Student: The starting design is a 63-residue minibinder: MKFYFLKVMFQILPEIQEEIEELRKKGGIVKKKVKANGRLYELIIIKKDGRFYPTLKEIKENQ

Its target is a DUF4426 domain-containing protein from Gammaproteobacteria: MLKYAMALLFSLLAALPASAEQVQKAGKYNVHYAAFGSTFITPEIARTYDITRSRYVGLVNITVIDTSLPGDETHAVAIEIQGTARNLLGNIKELTFKEIREGTAIYYIAEVNHRNEETFTFDISVSNSQGLKSDLSFKQKFFVD

Modelled complex:
Amino acid sequence: MLKYAMALLFSLLAALPASAEQVQKAGKYNVHYAAFGSTFITPEIARTYDITRSRYVGLVNITVIDTSLPGDETHAVAIEIQGTARNLLGNIKELTFKEIREGTAIYYIAEVNHRNEETFTFDISVSNSQGLKSDLSFKQKFFVD
Amino acid sequence: MKFYFLKVMFQILPEIQEEIEELRKKGGIVKKKVKANGRLYELIIIKKDGRFYPTLKEIKENQ
Repeated sequence: MLKYAMALLFSLLAALPASAEQVQKAGKYNVHYAAFGSTFITPEIARTYDITRSRYVGLVNITVIDTSLPGDETHAVAIEIQGTARNLLGNIKELTFKEIREGTAIYYIAEVNHRNEETFTFDISVSNSQGLKSDLSFKQKFFVD
Repeated sequence: MKFYFLKVMFQILPEIQEEIEELRKKGGIVKKKVKANGRLYELIIIKKDGRFYPTLKEIKENQ
């Protein structure tokens, strides 16, 4: 029965751990995204990578992995990236991404000034010369802690 | 001596949002053991005076 098959599929999805994968697949590439407040990094790390650590600044990270090769860590790839952050009032900020390398990992990190409990919609485009072209959109609420 | 701090934070923080929300509301401490690149770490986040103080410490695996 179709209705039982739909219910089973829905129940299976609901039963999966909500380790919400913050990843968007783009062919052989996985585009990982995350955001959190900048006070969640240590002062040492902030100084090392010249990242603003402030209760008023959030961080957005994009990391792209080429999955056609063995080992995730050794296959981080450089990208071209641009994006915007839009709050609920419609104010738009252009994002400036900094490339940061930590061992073999490559991060693209943008800093976003925010107010307490401000929610942004991020619209980000990534590409490379090897066939990567991916647009992603996600929301993040930031807190002034 | 490096420093998979950013890797650990970007991987782990999304998974512990409920613990972070409790920490934000009530203060206190969150401790989490994480494995990255074959090494074991302990992430400790303390909220004190309205601020978060994260630390990441490598733990040697003892048998």

How do the two fit together?

Tutor: The structures and binding effects here, however plausible, are all computed rather than measured. The binder's first helix lies along a largely hydrophobic surface. Its F5 and L6 meet target I45, while M9, F10 and L13 cover target F36. The backbone of binder residues 5 to 7 hydrogen-bonds to target E102. Binder I20, I45, F52 and P54 gather around target F40, and binder R24 forms a salt bridge with target D145.

Student: Taking that as the parent sequence, would you expect F5→Y to loosen the binder's hold?

Tutor: No, it is predicted to tighten it. The ring still rests on target I41, T42 and I45, and tyrosine adds a hydrogen bond to the backbone of target F40. That plausibly outweighs losses elsewhere, including the backbone bond from binder F52 to target R53. Y5 joins the parent sequence.

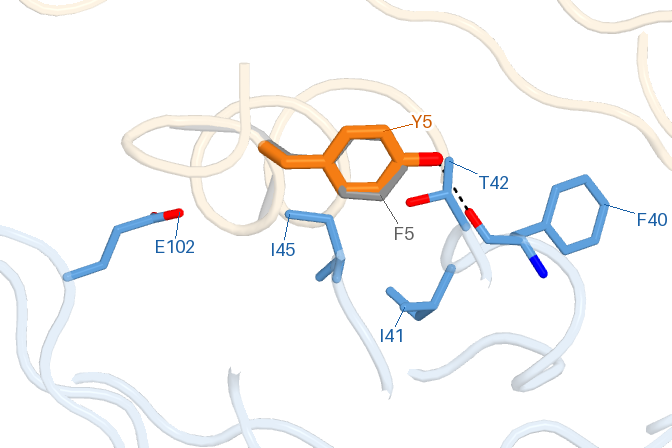
F5→Y beside target F40, I41, T42 and I45, with the old side chain gray, the new one orange and target residues blue. Throughout, dashed lines are the polar contacts of just the one model drawn; the description keeps to bonds found in a majority of the models.

Student: Should F10→I/P14→V be considered a gain-of-binding variant?

Tutor: Yes, the predicted gain is large, and both substitutions are kept. Binder I10 retains target F36, N61 and Y107 but gives up A34 and I109, while V14 only grazes target A34. Binder L6 picks up target I100, and Y5 loses its new hydrogen bond. These contacts hardly explain so large a gain. Proline lacks the backbone NH that helices use, so removing it may help, though this candidate cannot separate the two changes.

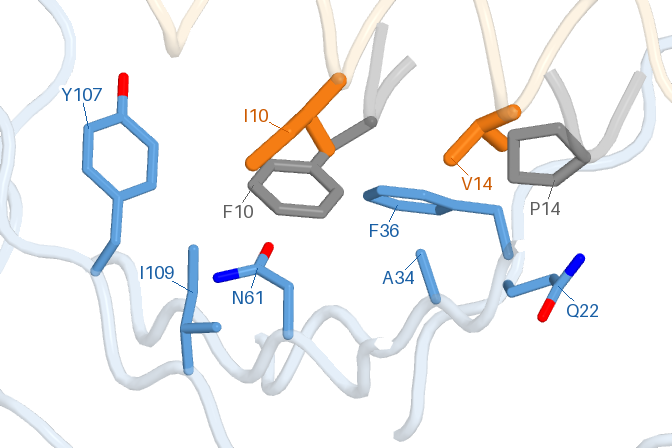
F10→I/P14→V with target Q22, A34, F36, N61 and Y107.

Student: Predict the outcome of L6→V/K7→L on complex formation.

Tutor: It is predicted to be strongly disfavoured. Binder L6 reaches target I45, Y49, I100 and Y107, whereas the shorter valine misses I45 and I100. Binder L7 stays against target Y107 but loses the backbone bond to E102. Poorer filling and weaker anchoring of the helix may both contribute.

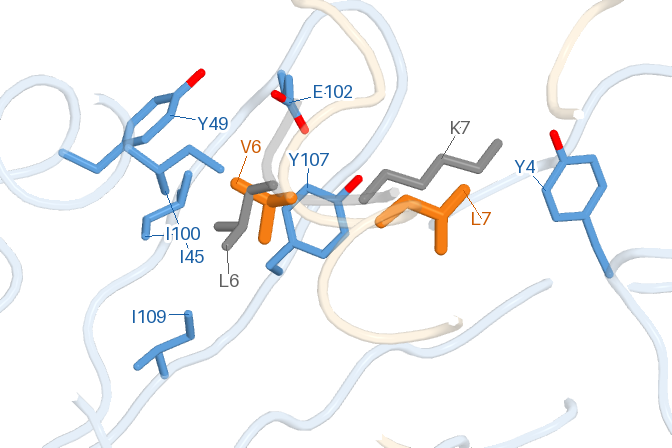
L6→V/K7→L with target I45, Y49, I100, E102 and Y107.

Student: Would you expect F52→K/P54→N to loosen the hold?

Tutor: Yes, the modelled hold loosens. Binder K52 forms a salt bridge with target D145, and N54 hydrogen-bonds to target R53 and the backbone of T39 and F40. However, binder R24 loses its own bridge to D145, and position 54 stops packing against F40. The new polar bonds may not repay the cost of shedding water and hydrophobic contact.

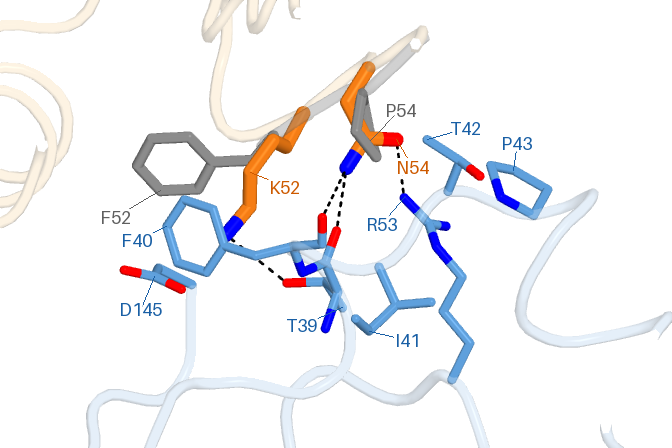
F52→K/P54→N with target T39, F40, R53 and D145.

Student: Does K7→R/F52→Y count as a gain-of-binding variant?

Tutor: No, predicted binding is about neutral, so the parent sequence stands. Binder R7 adds a hydrogen bond to target T74, and Y52 adds one to target D145, while the salt bridge from binder R24 disappears. The gains and the loss may roughly cancel.

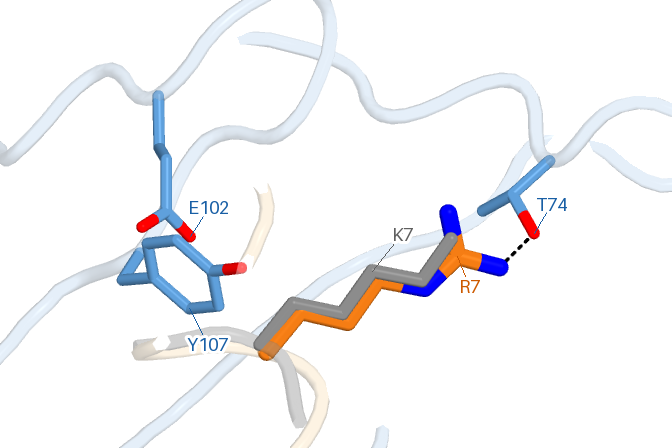
K7→R with target T74, E102 and Y107.

Student: What does M9→L/F52→M do to complex formation?

Tutor: It is predicted to be favoured, and this candidate becomes the parent sequence. Binder L9 contacts target I41 as well as I45, and M52 keeps the phenylalanine's partners, target F40 and D145. Binder Y4 and G50 also gain hydrogen bonds, to target T104 and R55 respectively. Branched leucine may fit the isoleucine pair better, but neither substitution is tested alone.

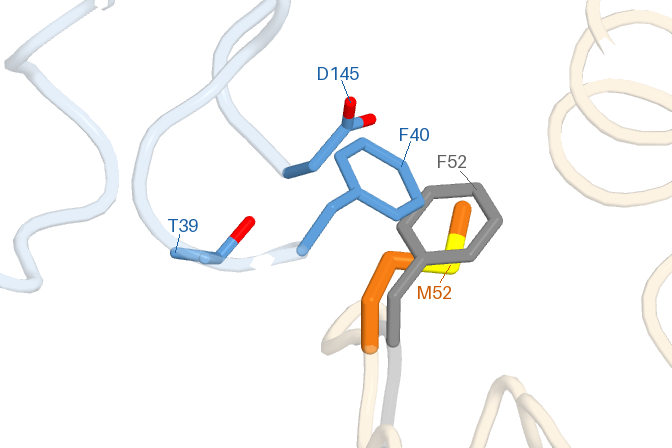
F52→M with target T39, F40 and D145.

Student: Would you expect L6→D/I20→M to loosen the hold?

Tutor: Yes, severely, by prediction. No reliable bound arrangement emerges, so the new contacts are unknown. In the parent sequence, L6 sits among target I45, Y49 and Y107, and I20 lies against target F40. Burying aspartate's charge is the likelier problem, although the methionine cannot be cleared.

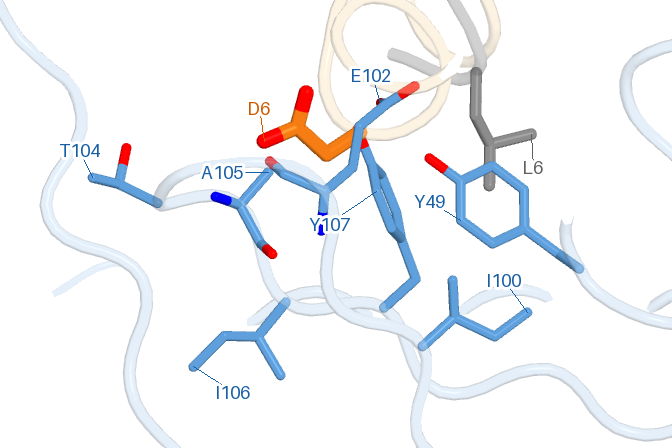
L6→D laid onto the parent sequence's pose, with target Y49, I100, E102 and Y107.

Student: Should I10→R/E21→D be considered a gain of binding?

Tutor: No, it is predicted to lose a great deal. Binder R10 leaves the isoleucine's place on target F36, N61 and Y107, touching A34 and hydrogen-bonding to T63 instead. Binder L6 and L9 both slip off target I45. Since binder E21 only brushes target F143 and D21 makes no lasting contact, the charge at position 10 is the stronger suspect.

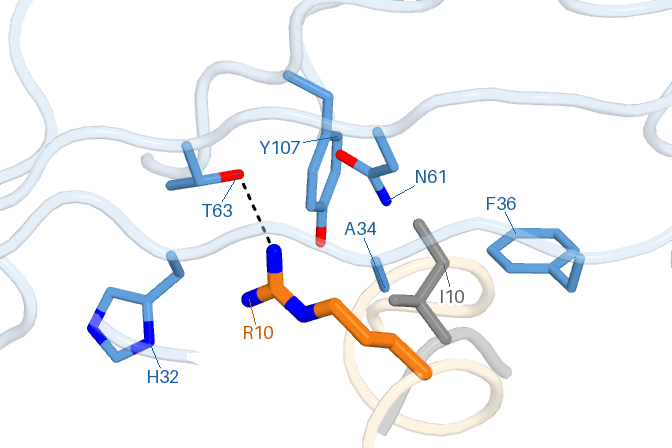
I10→R with target A34, F36, N61, T63 and Y107.

Student: Predict the effect of L6→W/R24→Y on complex formation.

Tutor: It is computed to be heavily disfavoured. Binder W6 reaches further, adding target I41, I51 and I109 and a hydrogen bond to N61. Yet binder Y4 loses its bonds to target T104, and I10 loses target Y107, as though the bulky ring displaces its neighbours. Binder Y24 lies on target F40, F143 and D145 but cannot form the salt bridge. Either change could be costly despite the added contacts.

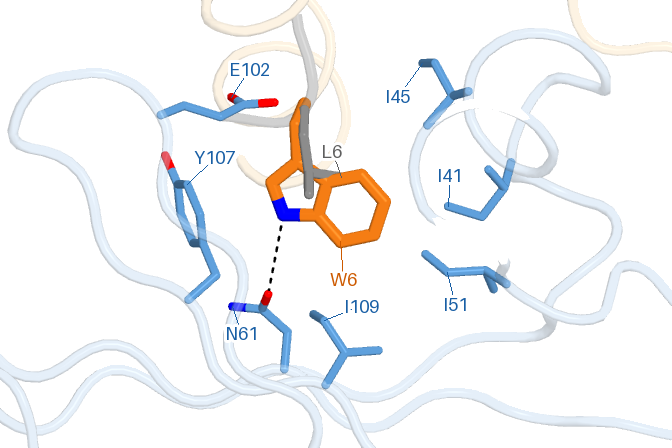
L6→W with target I41, I45, I51, N61 and I109.

Student: Would V14→E loosen the hold?

Tutor: No, the predicted hold is essentially unchanged, and valine stays. Binder V14 only skims target Q22 and A34, and glutamate settles against A34. This position seems peripheral enough for a charge to remain in water.

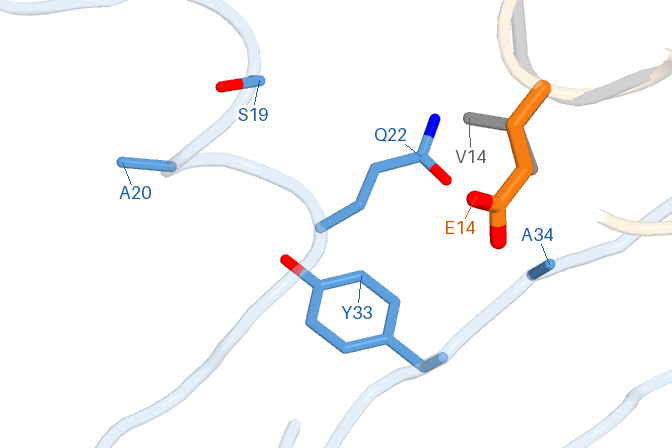
V14→E with target Q22, Y33 and A34.

Student: Is L6→R/E21→D a gain-of-binding variant?

Tutor: No, expected binding falls sharply, and the binder cannot be placed on the target with confidence. Candidates with either charge at position 6 now fare badly, which suggests that target I45, Y49 and Y107 need a nonpolar partner. Still, E21→D also appears in an earlier large loss and may share the blame.

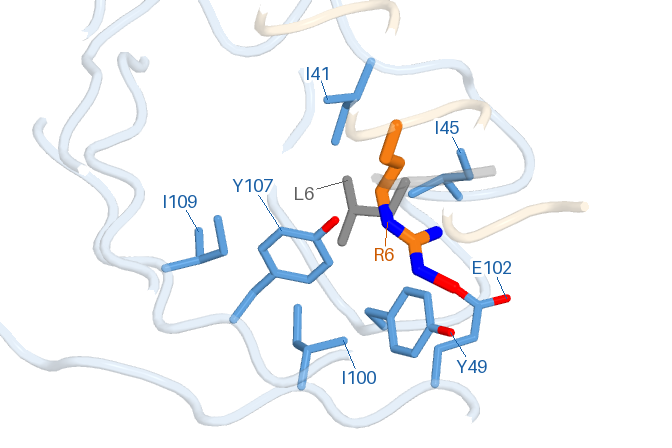
L6→R with target I45, Y49, E102 and Y107.

Student: How does L13→V/V14→P affect complex formation?

Tutor: It is predicted to be strongly disfavoured. Binder V13 still touches target F36 and F40, and P14 meets target Q22. Further off, binder Y4 loses target T104 and A105, while Y5 regains its bond to target F40. Valine and proline both suit helices poorly, so a distorted helix is a reasonable inference. That would fit the earlier gain when this proline is removed.

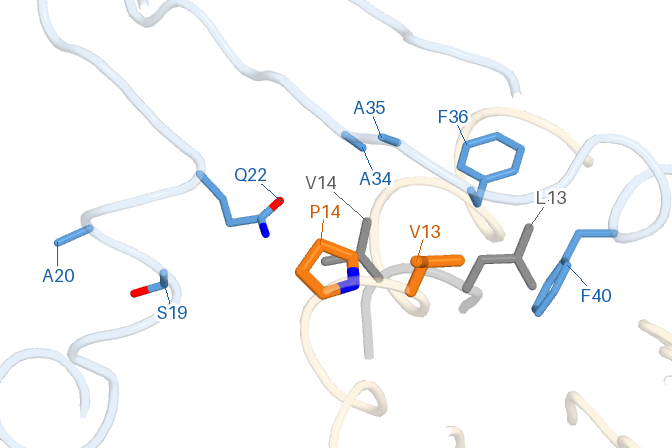
L13→V/V14→P with target Q22, A34, F36 and F40.

Student: Would you expect M52→W/P54→E to loosen the hold?

Tutor: Yes, it loosens greatly in the prediction. Binder W52 keeps target F40 and D145, while E54 trades contact with target T42 for a salt bridge to R53. Binder G50 loses its backbone bond to target R55. The contacts don't explain the size of the drop, though added bulk or the loss of proline's rigidity might disturb this strand.

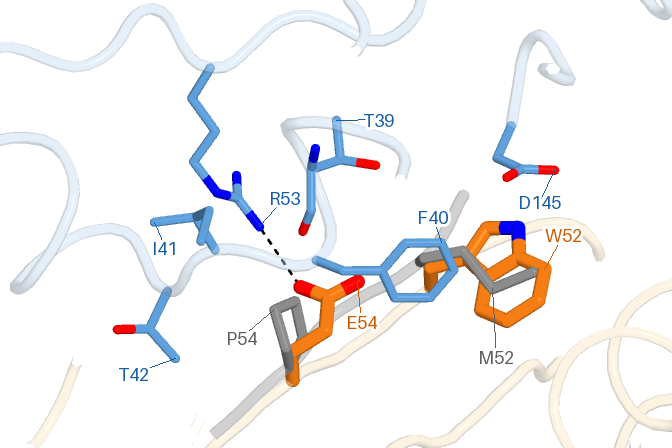
M52→W/P54→E with target F40, T42, R53 and D145.

Student: Should Y4→L/I45→V in the binder be considered a gain of binding?

Tutor: No, it is predicted to lose binding. Binder Y4 lies across target E102, G103 and A105 and hydrogen-bonds to T104. Leucine, with neither ring nor hydroxyl, scarcely reaches E102. Binder V45 still contacts target F40, so the visible loss is at position 4, though the smaller valine may also matter.

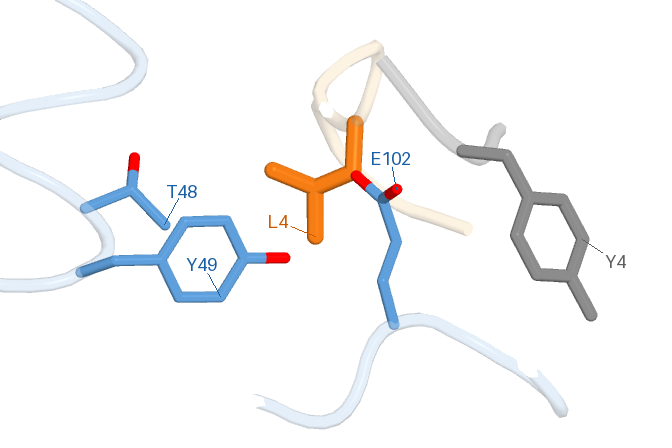
Y4→L, with the old binder laid onto the new pose, beside target T48, Y49 and E102.

Student: Predict the outcome of Y4→I/L13→W on complex formation.

Tutor: It is expected to be greatly disfavoured. Binder W13 keeps target F36 and F40 and bonds to the backbone of A35, but I4 abandons the tyrosine's site and just grazes target I45. The binder shifts, with Y5 losing its backbone bond to target E102 and L6 losing target Y49. A lost anchor and extra bulk could each cause that movement.

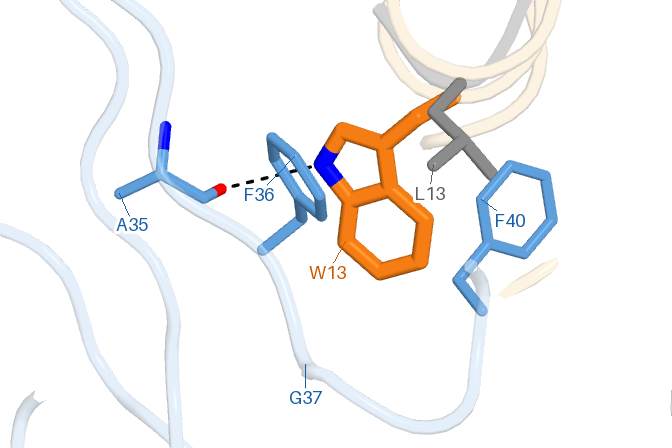
L13→W with target A35, F36 and F40.

Student: Would I45→V/P54→S in the binder loosen its hold?

Tutor: Yes, the computed hold is weaker. Both smaller residues still touch target F40, but binder S54 misses target T42, and binder L9 moves from target I45 to F40. Thinner hydrophobic packing around F40 is a possible reason.

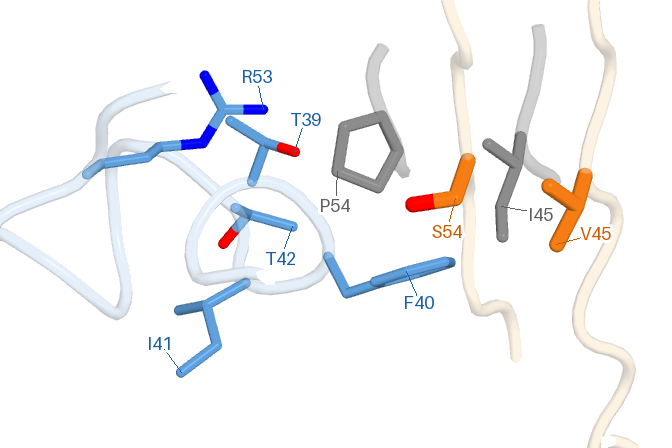
Binder I45→V/P54→S with target F40, T42 and R53.

Student: Should K7→R/I10→F be considered a gain-of-binding variant?

Tutor: No, modelled binding is about neutral, and neither substitution is kept. Binder R7 preserves the backbone bonds to target E102 and Y107. Binder F10 keeps the isoleucine's partners and adds target I109, while L6 loses target I45. Either hydrophobic residue seems acceptable at position 10, hinting again that the earlier large gain owes more to replacing P14.

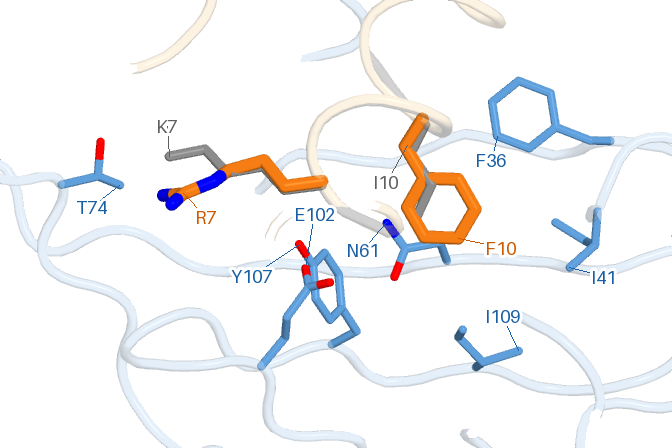
K7→R/I10→F with target F36, N61, E102, Y107 and I109.

Student: Which design comes out best overall?

Tutor: The one carrying F5→Y/M9→L/F10→I/P14→V/F52→M. It is predicted to bind far better than the start, and its interface is modelled with confidence. Its sequence is: MKFYYLKVLIQILVEIQEEIEELRKKGGIVKKKVKANGRLYELIIIKKDGRMYPTLKEIKENQ

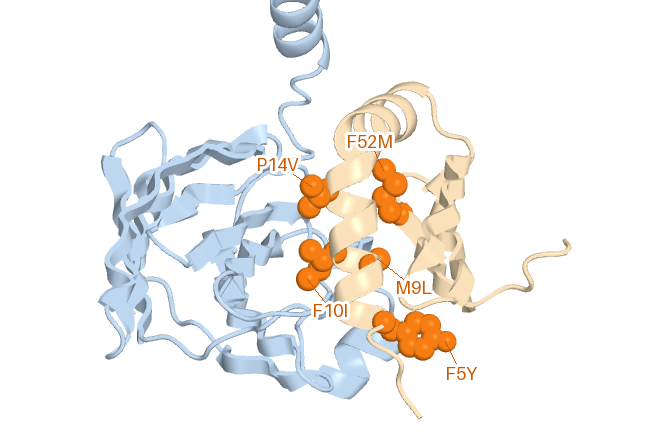
The whole final complex, with the target pale blue, the binder pale orange and side chains that differ from the start as orange spheres.

Student: So what does this target want from a binder?

Tutor: The predictions favor a helix with a well-fitted hydrophobic face. That means leucine at binder position 6 against target I45, Y49 and Y107, leucines at 9 and 13, and isoleucine or phenylalanine at 10 over target F36. They favor tyrosine at 5, tyrosine at 4 bonding to target T104, and a helix backbone that meets target E102. Around target F40 they favor nonpolar binder residues, namely I20, I45, M52 and P54, with R24 nearby to pair with target D145. Binder position 7 accepts lysine or arginine, and 14 accepts valine or glutamate.

Most substitutions come in pairs, so individual blame is tentative. Even so, the predictions argue against charge at binder positions 6 and 10, smaller or much bulkier residues at 6 and 13, proline at 14, and trading the packing around target F40 for extra polar bonds.